# A minibinder against a Paenibacillus DUF342 protein

Our starting design is an 89-residue minibinder that lays a helix and the loop before it across the strands of its target, a DUF342 domain-containing protein from Paenibacillus. All structures here are models, so every effect on binding is a prediction, not a measurement.

Target: MYESTREPQQADMKLVGNSTANGGAFRNVSITGDVEIGGDVDCRSFKCTGNADVDGSLQSGELKTTGNLAVKGSLESARIRVTGDLDIKGALTGEEIHIFGGCTVKAGIQGEQFHLKGSLQSEGMLNAEHVDIRLLGRSAIGEIVGGRVEVKLHATHKWVLWLPYRESPELVANVIEGDHVYLENTIAQTVRGGQVTIGPNCRIELVEYRTGFHQDSRSEVVRSVWHSET

Starting binder: MRVELRRGDVVYEIDLRLLDDGRIEVVVEATRGGERRRVRETVPPPFDQEQLEALAEAVKRLDLSEIFSPRYLAGKIIRLAMRVRRERR

Predicted structure:
């Protein structure tokens, strides 16, 4: 394998097949196959079809993966699109984050738009202006903090729930808060919001709200507290 | 650098500092009545003084949450800082 590092101009890095490479600064990184990259990667565009393992942190203007991407450090990219599995041992930061599949992030998640269809595993905090999670598998997150937060059972999985022994995916969180919060299939200790709507199949210990609270009869909310003034 | 923002009876005091290693430290202190909460975060390097000043100006114009949430505001500031850093690279 060839390491491609150039100064002052950035070179492309293209890896095909089973390869290894060193990290560095590149213009476009293109991967097809099974690749390990040793060290930090900084690039304009990172594209992977197959499996990539970055033994370091990854920073790019855009990132697109079809398959599996593992990053031992943190991932920062303005536009992230993943179809498949994303495993980040550090933090995940972006502006637009779209994931269809499994997302595991050890530390926190920061974004403007966080869209996930699939499952989420993290002990940290997801902090985003818009959070849109459509559940297809069991999920866990420490905290969600947002402007608008929406968690729903994905439409395709709703059809599967008509089968008597199909497992219903749930999101488990400690705290979920936002200006507008809508939840389905969620177990949480505390949900705080301006306007809080609890849809079906939720179990919430405490709801705190300021402007509105609505609860579906198929959900359990143990206590609710209205904060009448700002 | 300091920025004060208000919404209703909540006052946010935001302190932004450039650290020696090029990180930006973001401290948000929120007060509502007698209740006070403080959040501290850092934004990964590199930043310079000009970018810190640009961030402070941008922070003055942020829309605030209708709920008492310094963590949400800190997140907005972090993301804004990362945009400022990205535009200068």
């Amino acid at each position: 394998m060839y390491e491609s590092t150039r100064e002052p101009q950035q070179a492309d890095m293209k890896l095909v097949g089973n390869s290894t490479a060193n990290g560095g600064a590149f213009r476009n990184v293109s991967i097809t196959g099974d690749v390990e990259i040793g060290g930090d990667v900084d690039c304009r565009s990172f594209k992977c079809t197959g499996n990539a393992d970055v033994d370091g942190s990854l920073q790019s203007g855009e990132l697109k993966t079809t398959g599996n991407l593992a990053v031992k450090g943190s991932l920062e990219s303005a536009r992230i699109r993943v179809t498949g599995d994303l495993d980040i041992k550090g933090a995940l930061t972006g502006e637009e984050i779209h994931i269809f599949g499994g997302c595991t992030v050890k530390a926190g998640i920061q974004g403007e738009q966080f869209h996930l269809k699939g499952s989420l595993q993290s002990e940290g905090m997801l902090n985003a202006e818009h959070v849109d999670i459509r559940l297809l598998g069991r999920s866990a997150i420490g905290e969600i903090v947002g402007g608008r937060v929406e968690v729903k059972l994905h439409a395709t999985h709703k059809w599967v729930l008509w089968l008597p022994y199909r497992e219903s995916p749930e999101l488990v969180a400690n705290v979920i808060e936002g200006d507008h919060v809508y939840l389905e299939n969620t177990i949480a200790q505390t949900v705080r919001g301006g306007q809080v709507t609890i849809g079906p199949n939720c179990r919430i210990e405490l709801v705190e709200y300021r402007t509105g609270f609505h609860q579906d009869s198929r959900s359990e909310v143990v206590r609710s507290v209205w904060h009448s003034e700002t | 650098m300091r920025v004060e923002l208000r919404r209703g009876d909540v006052v946010y005091e935001i302190d932004l500092r450039l650290l020696d290693d090029g990180r930006i430290e973001v401290v948000v202190e929120a007060t509502r009545g007698g209740e006070r909460r403080r959040v501290r975060e850092t934004v990964p390097p590199p930043f310079d003084q000009e970018q810190l000043e640009a961030l402070a100006e941008a922070v003055k114009r942020l829309d605030l949450s209708e709920i008492f949430s310094p963590r949400y505001l800190a997140g907005k500031i972090i993301r804004l800082a990362m945009r400022v850093r990205r535009e200068r690279r």

The binder's loop, from S65 to S69, lies by target E177, G178 and D179. On its second helix, Y72 covers target V145, G146 and G147, while R71, K76, R79, R83, R85 and R86 pair with target glutamates. Swaps always name binder residues, and we compare each mutant with the best design so far, the reference.

## D9E, S65Q and S69I

D9 rests against target T230, while S65 and S69 hydrogen-bond to target D179 and E177. With these swaps, predicted binding is reduced. The binder moves, E9 and Q65 find no lasting partner, and I69 merely leans on E177. Losing the serine hydroxyls beside acidic groups may contribute.

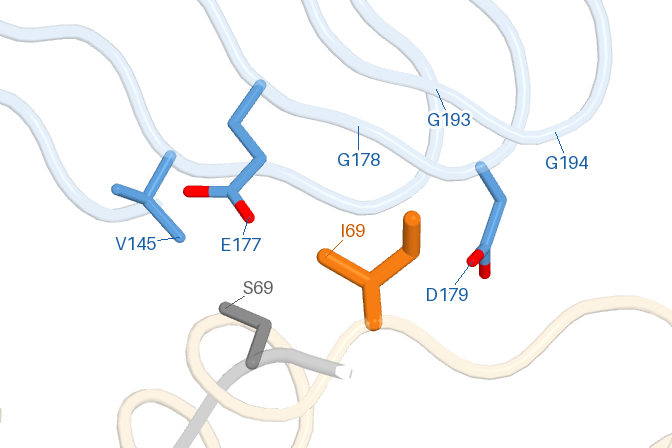
S69I near target E177, G178 and D179, with the old side chain gray, the new one orange and target residues blue. Throughout, dashed lines are the polar contacts of just the one model drawn; the description keeps to bonds found in a majority of the models.

## Y72T and R86N

Y72 covers target V145 through G147 and hydrogen-bonds to E129; R86 forms a salt bridge with target E95. Predicted affinity decreases sharply. In a shifted pose, T72 sits by target E177 through D179, and N86 only grazes E95. Losing the ring, the charge or both could be responsible.

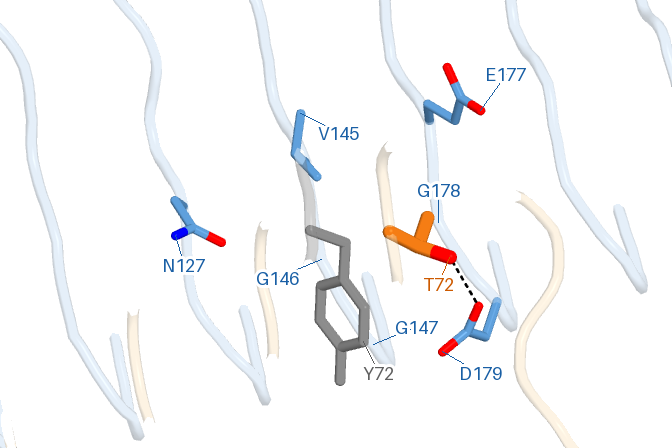
Y72T with target V145 through G147 and E177 through D179.

## Q49E and M82H

Q49 has no regular partner, and M82, on the second helix, lies against target T93. Predicted binding is improved, and this mutant becomes the reference. H82 keeps T93 and adds a hydrogen bond to target E76, which methionine is poorly equipped to make. That may help, though E49, still off the interface, could also contribute.

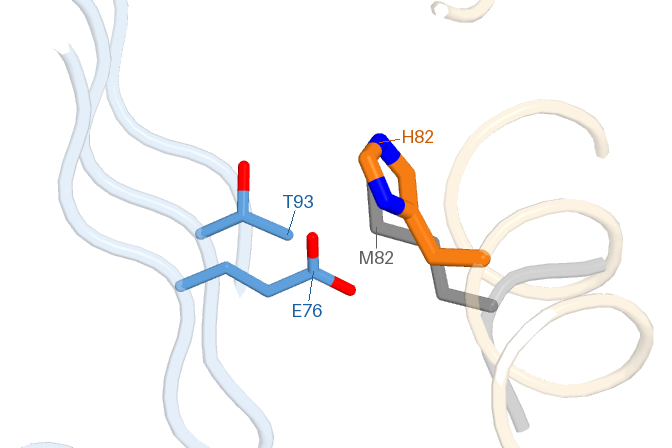
M82H beside target E76 and T93.

## D9A, I78L and H82L

D9 now brushes target E229 and T230, I78 touches target Q110, and H82 bonds to target E76. Predicted affinity increases, so we carry these swaps forward with E49 as the new reference.

A9 and L78 make no consistent contact, and L82 rests against E76 without the hydrogen bond, so that bond is evidently dispensable. The binder resettles: its R7 gains a salt bridge to target D179, and its F68 meets target E177 and G193. Removing an acid near R7 might favor this arrangement, but no swap is isolated.

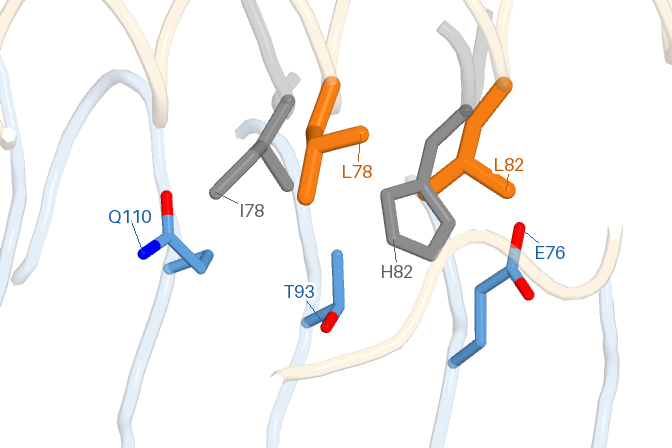
H82L and I78L with target E76, T93 and Q110.

## R7D and I67L

R7, on the first strand, bridges target E177 and D179 and bonds to the G146 backbone. Loop residue I67 lies against target R210 and H227, its backbone bonded to R192. These swaps are expected to hurt badly. The binder shifts, D7 pairs with R210, and L67 keeps R210 and H227 but loses the backbone bond. An aspartate would plausibly be repelled from the acidic site that arginine occupied.

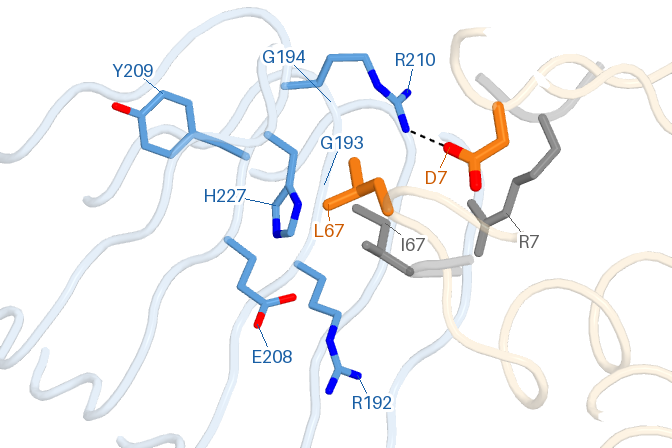
I67L and R7D with target R192, E208, R210 and H227.

## I67L, Y72F and G75A

I67 sits by target R210 and H227, Y72 covers the target's V145 patch, and G75 skims target Q110 and N127. Here predicted binding is reduced. L67 meets R192 and H227, F72 slides toward target E177 through D179, and A75 touches V145 and bonds to N127 through its backbone. Binder R7 loses target D179, so these conservative changes may be unsettling the wider fit.

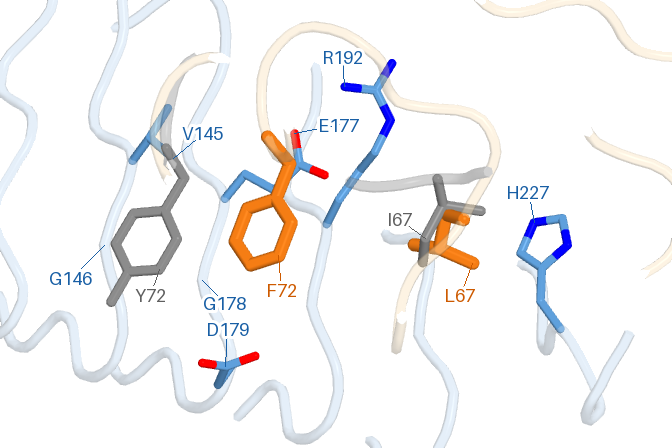
I67L and Y72F with target V145, E177, D179, R192 and H227.

## Y72K and R88W

Y72 lies across target E129 and V145 through G147; R88, near the binder's end, has no stable partner. Predicted affinity decreases. K72 forms a salt bridge with target D179, and W88 reaches target Y2. Those gains apparently cannot make up for uncovering the glycines, whose exposed backbone suits a flat ring.

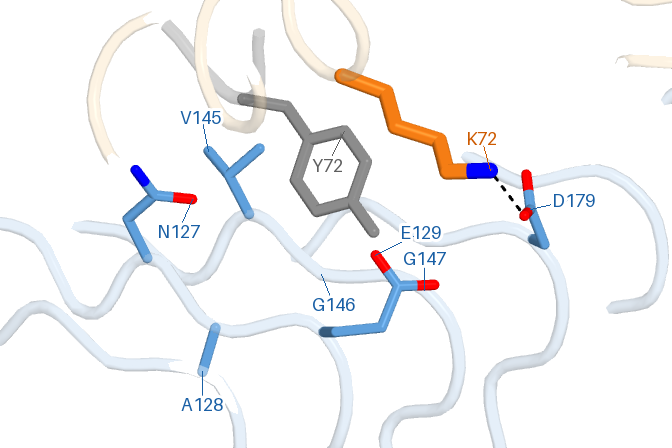
Y72K with target E129, V145 through G147 and D179.

## L5Y, R7D and I67L

L5 grazes target E129, R7 holds target E177 and D179, and I67 rests by target R210 and H227. The result is a large drop in predicted affinity. Neither Y5 nor D7 engages the target, and L67 moves to target E177, G178 and G193. Losing arginine's salt bridges is again a likely factor.

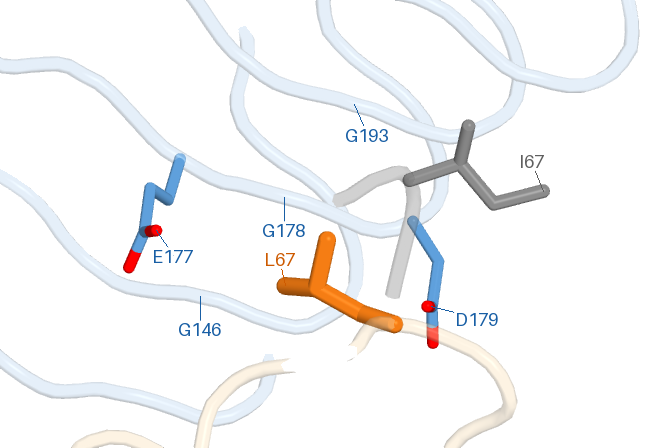
I67L near target E177, G178 and G193, with the old binder overlaid on the new pose.

## L52W, I67L and K76Y

L52, on the first helix, touches target M125, I67 meets target R210 and H227, and K76 bridges target E112 and E129. Predicted binding is greatly reduced. The binder moves, and none of the new residues keeps a dependable contact. Tyrosine cannot supply lysine's charge, and tryptophan may be too bulky, but their effects cannot be separated.

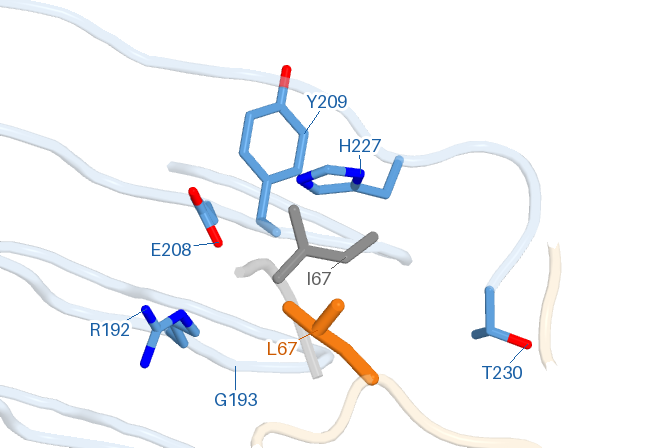
I67L near target R192 and H227, with the old binder overlaid on the new pose.

## Y72A and R88H

Y72 spans the target's V145 patch, while R88 has no regular contact. This pair is expected to hurt substantially. A72 scarcely reaches target V145 and E177, H88 stays unengaged, and binder R83 loses target E95. The simplest inference is that a methyl group cannot cover the surface a ring did.

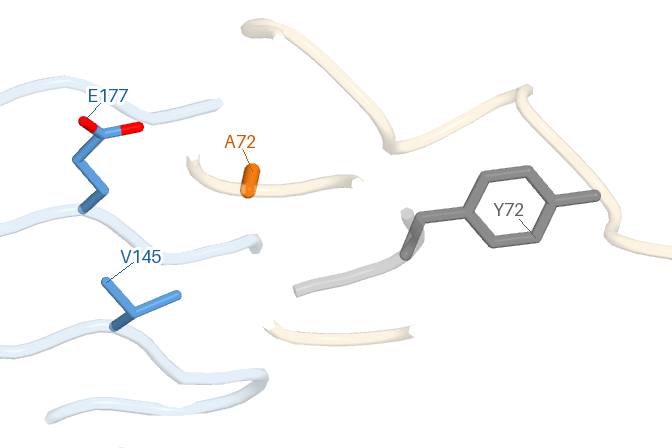
Y72A near target V145 and E177, with the old binder overlaid on the new pose.

## I67L and Y72F

We return to I67, by target R210 and H227, and Y72, over the target's V145 patch, this time retaining G75. Predicted affinity decreases. F72 keeps tyrosine's neighbors, but L67 moves to target G178 and D179, and binder R7 loses D179. That points toward the loop swap, although the missing hydroxyl could also matter.

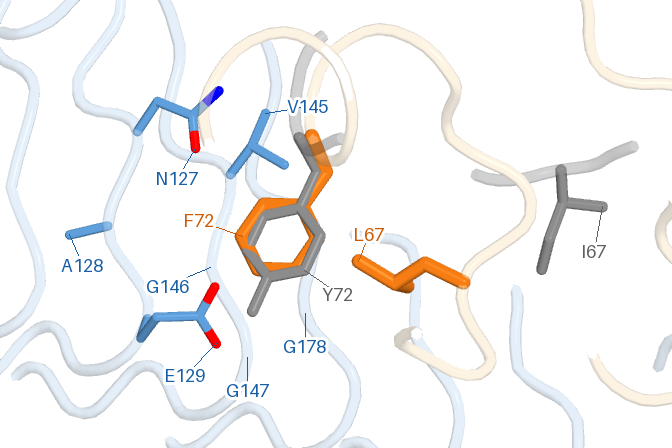
Y72F and I67L with target E129, V145 through G147 and G178.

## I67L and G75A

I67 touches target R210 and H227, and G75 only brushes target Q110 and N127. With the tyrosine left in place, predicted binding is reduced. A75 gains target M125, V145 and N127, but L67 moves to target G193, and binder R7 and F68 lose contacts. Isoleucine branches closer to the backbone than leucine, which may help position this loop.

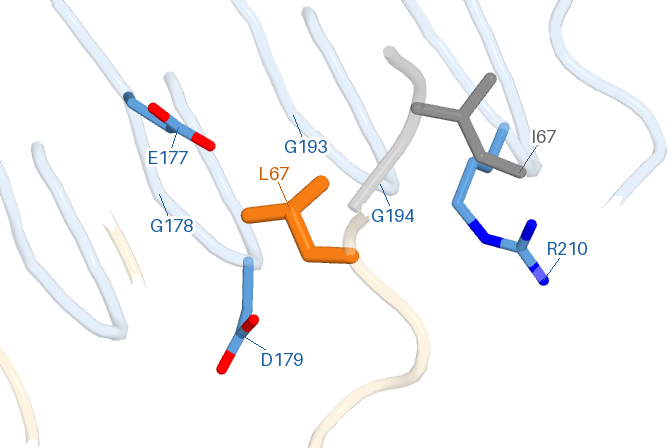
I67L near target G193 and R210, with the old binder overlaid on the new pose.

## E53D and I67L

E53, on the first helix, has no persistent partner; I67 sits against target R210 and H227. Predicted affinity falls steeply. D53 remains off the interface, L67 moves to target E177 through D179, and binder R7 again loses D179. The loop may be displaced, but the contacts do not explain the size of the drop.

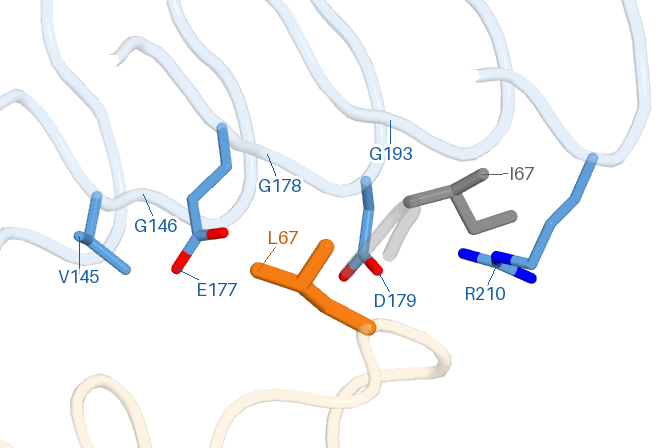
I67L near target E177 through D179, with the old binder overlaid on the new pose.

## S69K and R79Y

The backbone of S69 bonds to target E177. R79 bridges target E112 and hydrogen-bonds to Q110 and the backbones of G111 and N127. Predicted binding is strongly reduced. K69 only leans on E177, and Y79 lies against target T93, E95 and E112. Tyrosine cannot reproduce arginine's charged network, a likely cost, though the lysine may share the blame.

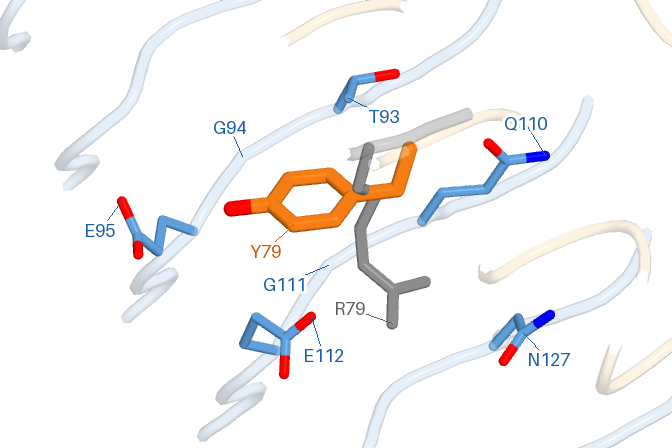
R79Y with target T93, E95, Q110, G111, E112 and N127.

## R7K and L82Y

R7 engages target G146, E177 and D179, and L82 rests against target E76. Together these swaps are expected to hurt considerably. K7 retains only D179, and Y82 moves to target T93. Charge alone may be insufficient at position 7, where arginine's broad tip can reach several partners, but the tyrosine's effect is not separable.

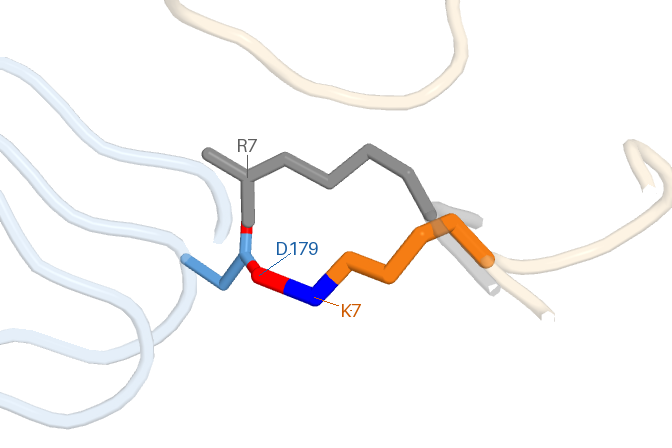
R7K beside target D179, with the old binder overlaid on the new pose.

## R7E and R88P

R7 pairs with target E177 and D179, while R88 has no lasting partner. Predicted affinity decreases markedly. Neither new residue holds the target, and binder Y72 slips off target E129, G146 and G147. Charge reversal probably disfavors the pose, and proline may also disturb the helix end.

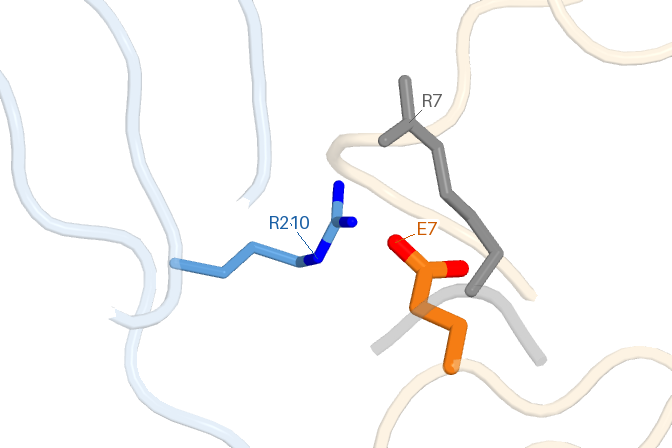
R7E and target R210, with the old binder overlaid on the new pose.

## What this target wants

The best design is the mutant that introduced D9A, I78L and H82L. Relative to the start it carries D9A, Q49E, I78L and M82L, with improved predicted binding and a confidently modeled interface.

Best binder: MRVELRRGAVVYEIDLRLLDDGRIEVVVEATRGGERRRVRETVPPPFDEEQLEALAEAVKRLDLSEIFSPRYLAGKILRLALRVRRERR

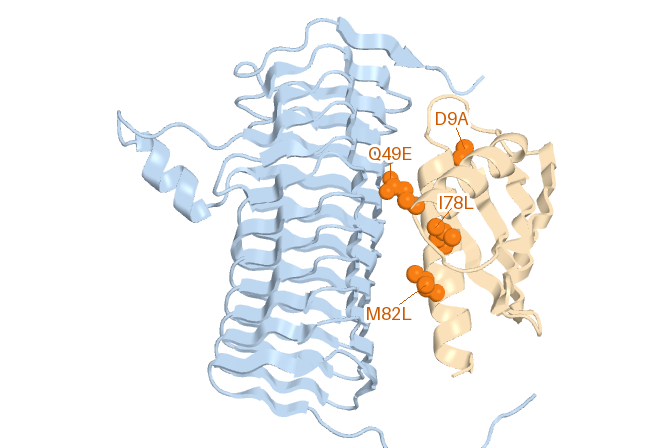
The whole complex, with the target pale blue, the binder pale orange and side chains that differ from the start as orange spheres.

The predictions favor positive side chains matched to this acidic surface: binder R7 at target E177 and D179, R71 at E143, K76 at E112 and E129, R79 at E112 and the nearby backbone, and R83 and R86 at E95. They also favor binder Y72 over target V145 through G147, I67 by target R210 and H227, F68 by target E177 and G193, and L52 against target M125. Binder position 82 accommodates leucine or histidine beside target E76.

Since swaps always came in groups, the cautions rest on patterns. Every mutant that replaces R7, I67 or Y72 has lower predicted affinity. The models argue especially against an acid at binder position 7, a small residue at 72, leucine at 67, and trading the charge of K76 or R79 for an aromatic ring.